Nanobody variants against an oxidoreductase-like domain-containing protein

A glutamine, with an amide able both to donate and to accept hydrogen bonds, lay in a loop near the C-terminus of the target, an oxidoreductase-like domain-containing protein. Together with its neighbours and an earlier stretch of helix and loop, it formed the site examined here.

The target sequence was: MKPDTVTAMRGLITEVRNTMPFNLPAAALCAGPCRGCPKKLLEYLDQELEDWEQRLDNGEKPSLGDVSKFAKTCRRIHQALAANQLVEPL

The starting binder, a 123-residue nanobody, was: EVQLLESGGGEVQPGGSLRLSCAASGFTGRVLVSSWYRQAPGKQREWVSVIKSEGLINYAESVKGRFTISRDNAKNTLYLQMSSLRAEDTAVYYCAKNVPTRIGGREYNIMYWGQGTLVTVKP

Structure prediction before any mutation:
């Protein structure tokens, strides 16, 4: 029942990659009033996903705090993208 | 099955107008982003215009003031009204839609593409 932190972090990475609009060009991301700069947020998120994936592949075990903090960051970015009509609201 | 079908392409003189349509069917989720792209012979596909789920719109600089994106949600149809057409607008035009789609119990943000419709502006 209790997932280890590696499994939890890999699951979070997969969920984020599946739901975030990494396949849109910058001009489509910023249509209308720019709220929170979706391009910059997605660039940051893409880098964080790659960094965590590489660390996990190298055998690093994230703490429960690491998973919690990254999940919170992902929710905040999701909310910003929803305000720009790029994903469904939570 | 998800389908996007473009229509309305054809030949037109410079300065002329065309209206493209993209009929959508088979979607199970809300369409978040609808876009038009185009690909001229020998060139990379380029973005033309976007309309987001709540109506925000943007255009490529090369088409601003000449092209208008719109939609009819009741008919699941996306439109591109093109006016003041120029030779450089000659291309195959594609509609694309980003849709949350459930596959195997997981949700994905999938971009679906139509087959394209040819617009030729005579020199």
């Amino acid at each position: 029942m209790k997932p280890d932190t590696v499994t939890a972090m890999r699951g979070l990475i997969t969920e984020v990659r599946n739901t975030m609009p990494f396949n849109l060009p910058a001009a489509a991301l910023c249509a209308g009033p720019c709220r929170g700069c979706p391009k910059k947020l997605l660039e940051y998120l893409d880098q964080e996903l790659e960094d965590w994936e590489q660390r996990l592949d190298n055998g690093e075990k994230p703490s429960l705090g690491d998973v919690s903090k990254f999940a919170k960051t992902c929710r905040r970015i999701h909310q910003a993208l929803a305000a720009n009509q790029l994903v469904e609201p939570l | 099955e998800v389908q996007l079908l473009e229509s309305g392409g054809g030949e037109v003189q410079p300065g002329g107008s065309l209206r493209l349509s993209c009929a959508a069917s088979g979607f199970t989720g809300r369409v978040l982003v609808s876009s038009w792209y185009r690909q001229a012979p020998g060139k990379q596909r380029e973005w033309v215009s976007v309309i987001k789920s709540e109506g925000l719109i943007n255009y490529a600089e090369s088409v601003k003031g000449r092209f208008t994106i719109s939609r009819d949600n009741a008919k699941n149809t996306l439109y591109l009204q093109m006016s003041s057409l120029r030779a450089e607008d000659t291309a195959v035009y594609y509609c694309a839609k980003n849709v949350p789609t459930r596959i195997g119990g997981r949700e994905y943000n999938i971009m679906y593409w139509g087959q394209g419709t040819l617009v030729t502006v005579k020199p």

All structures and changes in binding were computed by a predictive model, and none was measured. Each candidate was compared with the parent sequence, the best design at that point. Residues were numbered sequentially along each chain, without an antibody numbering scheme.

The first candidate carried N58L in the binder's CDR2. The starting design could not be placed reliably on the target, so the asparagine had no assignable contacts. With N58L introduced, the predicted affinity fell. The variant's placement was also uncertain, leaving no contacts to explain the loss.

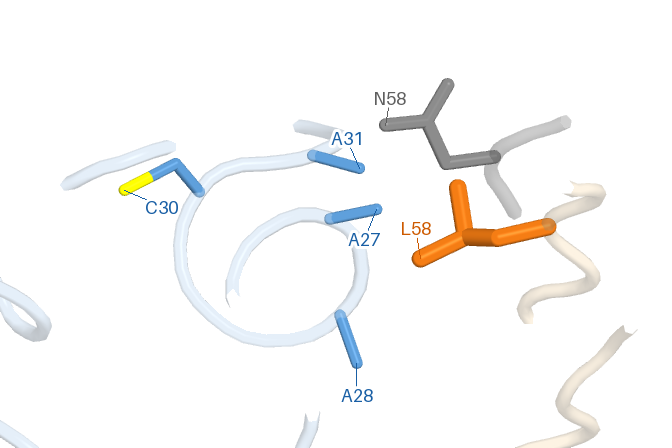
N58L near target A27, A28, C30 and A31, with the old side chain in gray, the new one in orange and target residues in blue. Throughout, dashed lines are the polar contacts of just the one model drawn; some don't hold up in repeat predictions, and the text doesn't count them.

R30Q+E54I removed a positive charge from CDR1 and a negative one from CDR2, again at positions without known partners. This variant was predicted to be a worse binder than the parent sequence. It had no dependable pose either, and neither edit could be blamed individually.

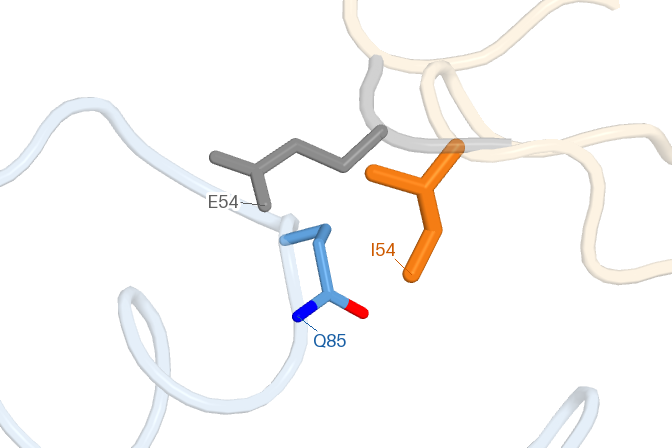
The E54I edit beside target Q85.

S53I replaced a small polar CDR2 residue, whose contacts were likewise undefined, with a branched hydrophobic one. In modelled binding, the edit made the nanobody far superior to the parent sequence, and it was carried forward. The complex now had a credible pose, in which I53 formed a backbone-to-backbone hydrogen bond with target Q85 and packed against target Q85 and V87. The larger nonpolar side chain probably supplied packing that serine could not, helping to hold the two backbones together.

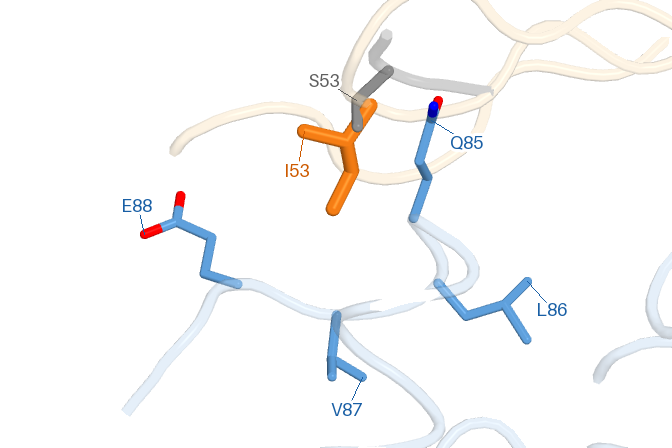
S53I with target Q85, L86, V87 and E88.

M111L altered a CDR3 methionine that rested on target N23 and L24. The edit greatly weakened predicted affinity, and the binder could no longer be placed with confidence. Since leucine is also hydrophobic, the methionine's flexible, unbranched shape may have mattered more than its nonpolar character.

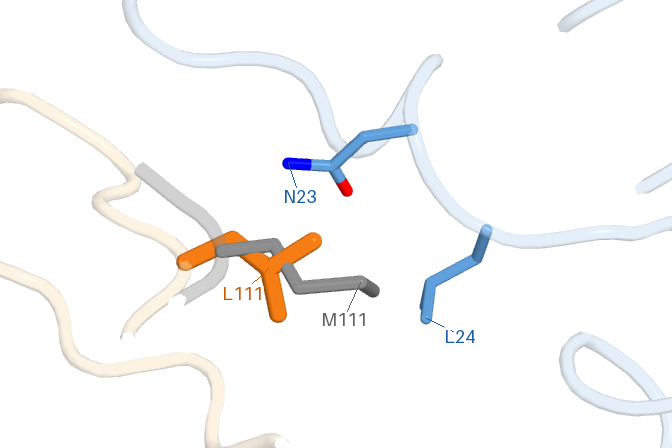
M111L with target N23 and L24.

R106L, also in CDR3, replaced an arginine that only grazed target T14 and N18. Given this edit, the binder was expected to bind far worse. No reliable pose remained, a larger effect than such marginal contacts could explain.

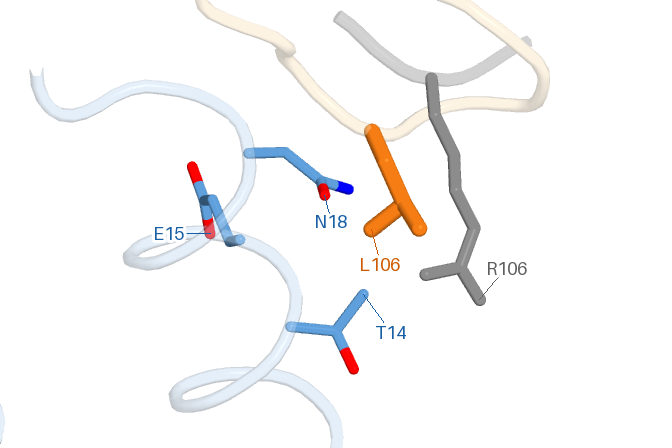
R106L, overlaid on the parent's pose, near target T14, E15 and N18.

K52S shortened a CDR2 lysine that lay against target Q85 and L86. With serine introduced, the computed affinity fell sharply, and the binding mode became uncertain. Lost packing may have contributed in this parent, although an effect of serine itself on the CDR2 loop was also possible.

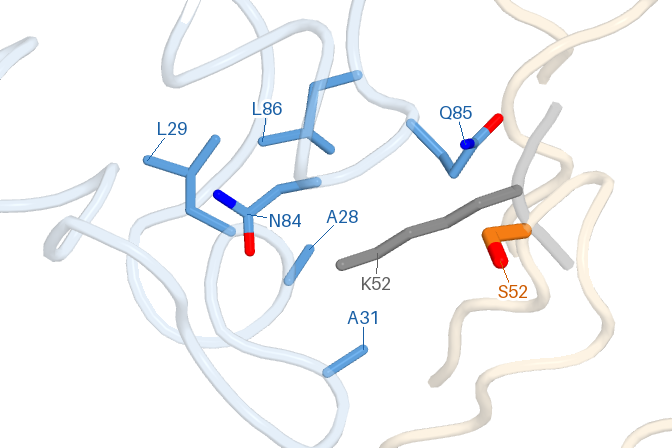
K52S among target A28, L29, A31, N84, Q85 and L86.

I53L+P100L changed the isoleucine that touched target Q85 and V87, along with a CDR3 proline that had no persistent contact. The variant was predicted to be a better binder, and it became the parent sequence. L53 kept the backbone bond to target Q85 and packed against Q85 and E88, while L100 brushed target T19. Packing of binder L32 on target E88, and of binder M111 on target L24, was lost. The gain could have come from a better fit at position 53 or from freeing the CDR3 backbone of proline, and the paired edits did not distinguish these.

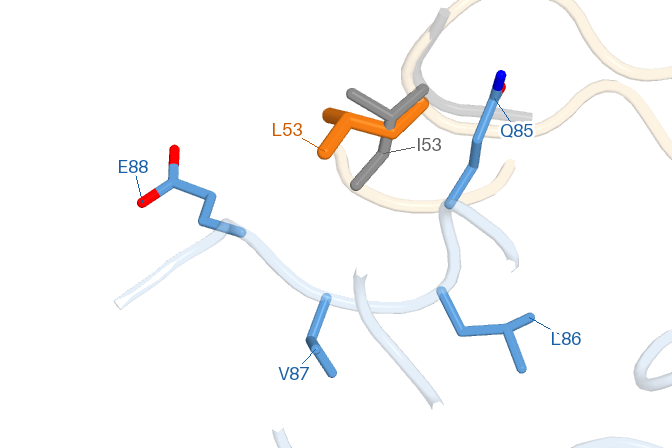
The I53L edit with target Q85, L86, V87 and E88.

L56G removed the side chain of a CDR2 leucine that packed against target P33 and Q85 and hydrogen-bonded to Q85 through its backbone. The edit made the binder inferior to the parent sequence in predicted binding. Glycine retained the hydrogen bond but lost the packing, suggesting that the side chain contributed in its own right, although added loop flexibility may also have been costly.

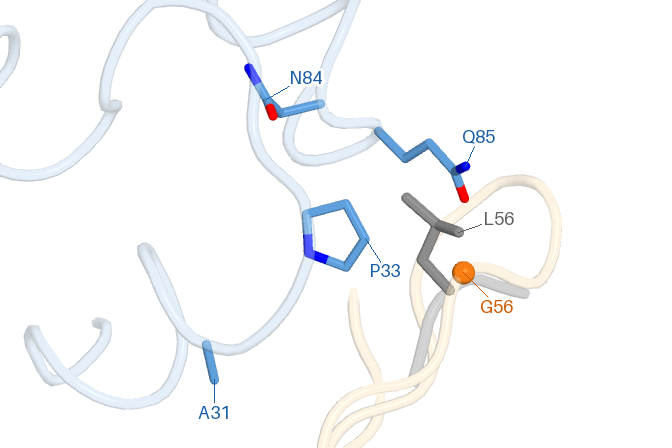
L56G with target A31, P33, N84 and Q85.

E107L replaced a CDR3 glutamate in glancing contact with target N18 and T19. It left predicted affinity about as it was and was not retained. Leucine touched the same residues just as lightly, as might be expected at the rim of an interface.

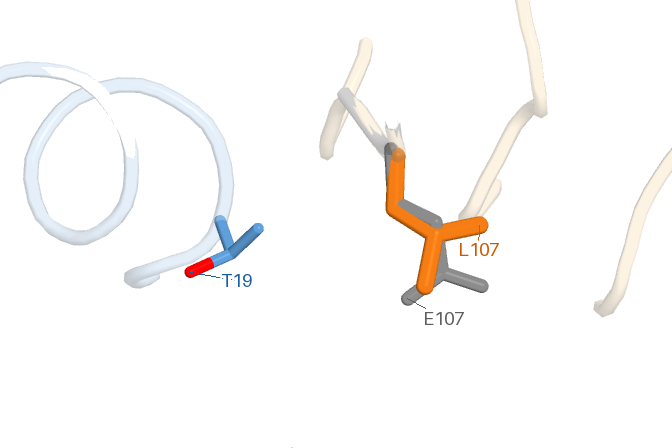
E107L beside target T19.

V50I added one carbon to a CDR2 valine that just reached target A28 and A31. Given V50I, the binder was expected to bind better, and this candidate became the parent sequence. I50 itself only skimmed target A28, but binder L32 regained its packing on target E88. The local contacts did not account for the gain, which may have reflected a small shift in how the nanobody sat.

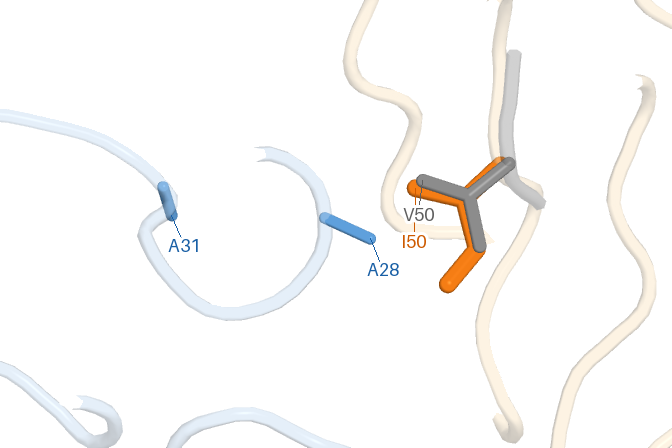
V50I with target A28 and A31.

M111T placed a short polar residue where the methionine now made only light contact with target N23 and L24. With this edit introduced, the modelled affinity fell. Threonine kept a faint contact with N23 alone, and binder L32 no longer packed on target E88. As with leucine, a shorter, branched side chain seemed a poor substitute for methionine.

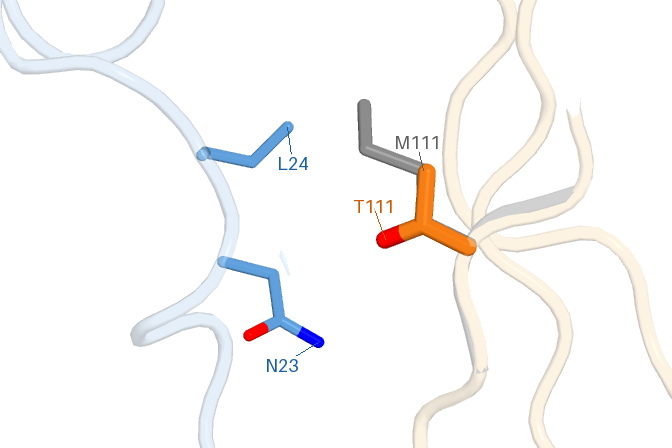
M111T with target N23 and L24.

N98Y+M111Y replaced the same methionine together with a CDR3 asparagine that hydrogen-bonded to target N23 and packed against target L24. The variant was predicted to be a far worse binder than the parent sequence and had no trustworthy pose. Two aromatic rings may have crowded this target loop or cost the asparagine's hydrogen bond, but the edits' effects could not be separated.

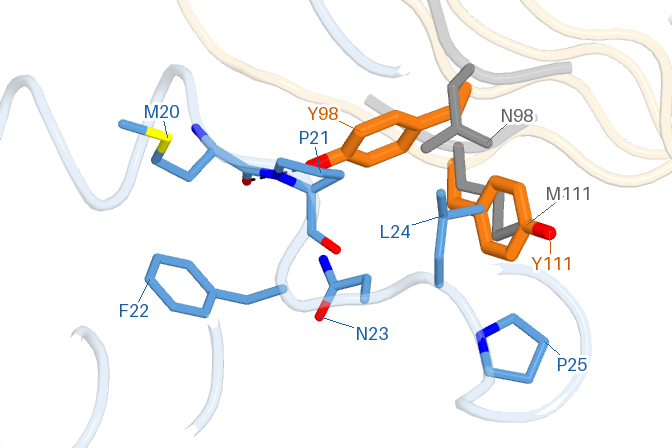
N98Y+M111Y along the target segment from M20 to P25.

K52G removed the lysine side chain that packed against target Q85 and L86. In predicted binding, the edit left the nanobody on par with the parent sequence, which was kept. G52 scarcely reached Q85, but new packing appeared between binder W47 and target A31, binder I50 and target L24, and binder L56 and target N84. These contacts may have offset the loss. Lysine therefore appeared dispensable here, and the contrast with K52S could have arisen from glycine's backbone freedom or from the different parent.

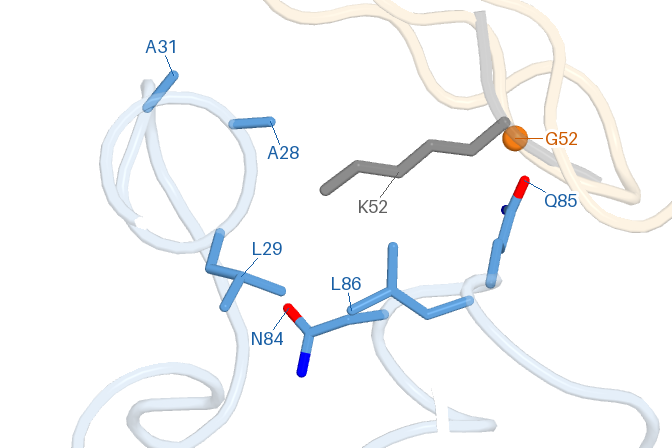
K52G among target A28, L29, A31, N84, Q85 and L86.

R30K exchanged the CDR1 arginine, which formed a salt bridge with target E88, for another basic residue. The edit left computed affinity essentially unchanged and was not adopted. Lysine preserved the salt bridge and packed against E88, while binder L32 lost its packing there. Either positive side chain seemed able to serve.

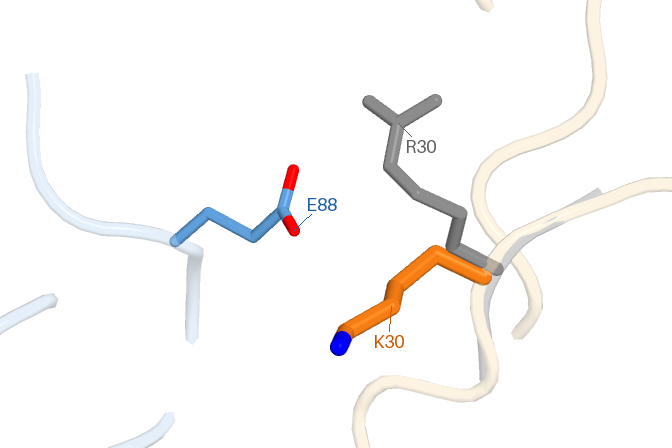
R30K beside target E88.

I110S replaced a CDR3 isoleucine in slight contact with target N23. Given this edit, the binder was expected to bind worse. Serine touched N23 just as lightly, and binder W47 gained packing on target A31, so the contacts did not explain the decline. The isoleucine may instead have supported the shape of CDR3.

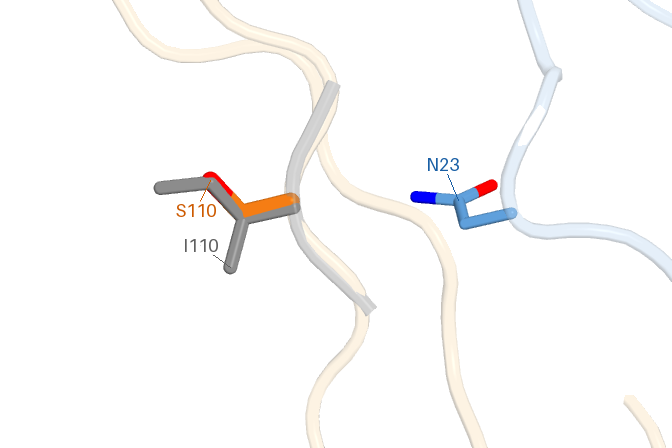
I110S beside target N23.

E54H altered a CDR2 glutamate that lay against target Q85 and hydrogen-bonded to it through the main chain. With histidine introduced, the predicted affinity held steady, and the parent sequence was kept. Both interactions persisted, suggesting that neither depended on the negative charge.

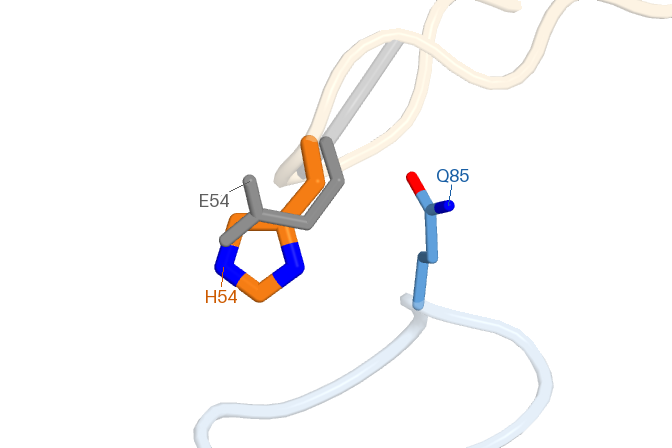
E54H beside target Q85.

E54K+E107L reversed the charge next to target Q85 and again replaced the glutamate bordering target N18 and T19. The variant was modelled to be about as good a binder as the parent sequence and did not displace it. K54 and L107 reproduced the old contacts, although binder L32 lost its packing on target E88. The tolerance of position 54 was consistent with a role played mainly by its backbone.

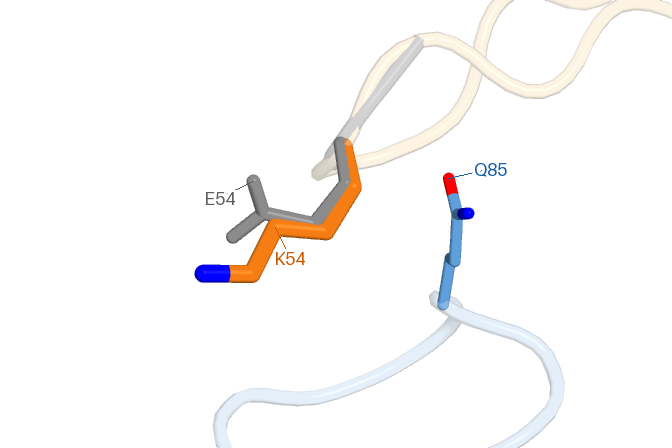
The E54K edit beside target Q85.

V33Y enlarged a CDR1 valine that sat against target L24 and L86. In computed binding, the edit made the nanobody inferior to the parent sequence. Tyrosine kept both partners, reached target P21 and hydrogen-bonded to the backbone of L86. However, binder L53 lost its backbone bond with target Q85, and binder N98 its packing on target L24. The ring probably gained its own contacts by displacing more valuable ones.

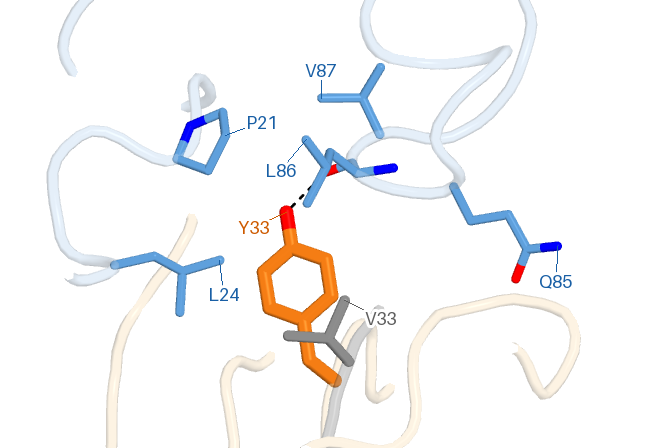
V33Y with target P21, L24, Q85, L86 and V87.

L53Q+M111F replaced the leucine that bonded to target Q85 and packed on Q85 and E88, together with the methionine near target N23 and L24. The pair severely weakened predicted affinity and left no well-defined complex. Neither edit was isolated, but the result agreed with the earlier signs that position 53 preferred a nonpolar side chain and that M111 was hard to replace.

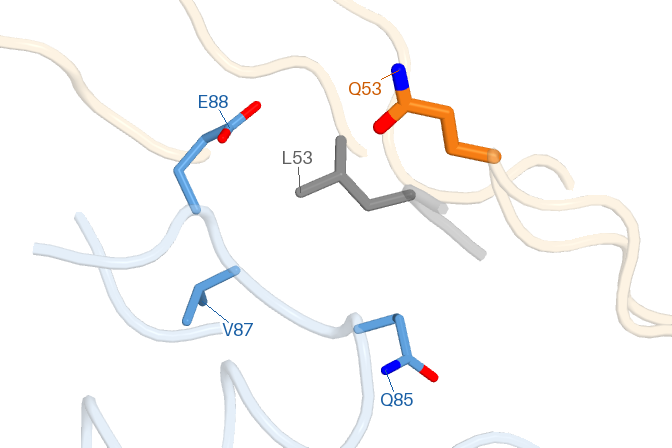
The L53Q edit with target Q85, V87 and E88.

The best design overall was the candidate made by V50I, which differed from the start by V50I+S53L+P100L. It was predicted to bind far better than the start, and its interface was modelled with confidence.

Its sequence was: EVQLLESGGGEVQPGGSLRLSCAASGFTGRVLVSSWYRQAPGKQREWVSIIKLEGLINYAESVKGRFTISRDNAKNTLYLQMSSLRAEDTAVYYCAKNVLTRIGGREYNIMYWGQGTLVTVKP

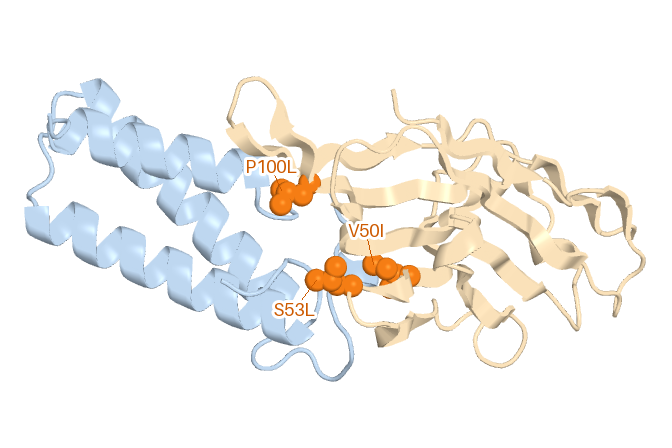
The whole final complex, with the target in pale blue, the binder in pale orange and side chains that differ from the start as orange spheres.

Taken together, the predictions favored a binder whose CDR2 backbone, from position 53 to 56, hydrogen-bonded to target Q85. They favored an aliphatic side chain at 53, leucine over glycine at 56 and isoleucine over valine at 50, while 54 accepted either charge. Leucine at 100 was favored only as part of a pair of edits. In CDR1, arginine or lysine at 30 paired with target E88, and a compact valine at 33 suited target L24 and L86.

On the other part of the site, binder N98 hydrogen-bonded to target N23, binder N109 bonded to target N18, T19 and N23, and binder Y108 lay against N18. Binder N58 bonded to the backbone of target C30, and framework Y37 and W47 covered target P25, A27 and A28, although most of these positions were never varied alone. The predictions also favored keeping binder R106, I110 and M111, despite their light contacts. They disfavored leucine at 58, serine at 52 in the parent tested, tyrosines at 98 and 111 together, and bulk at 33 that disturbed the backbone pairing with target Q85.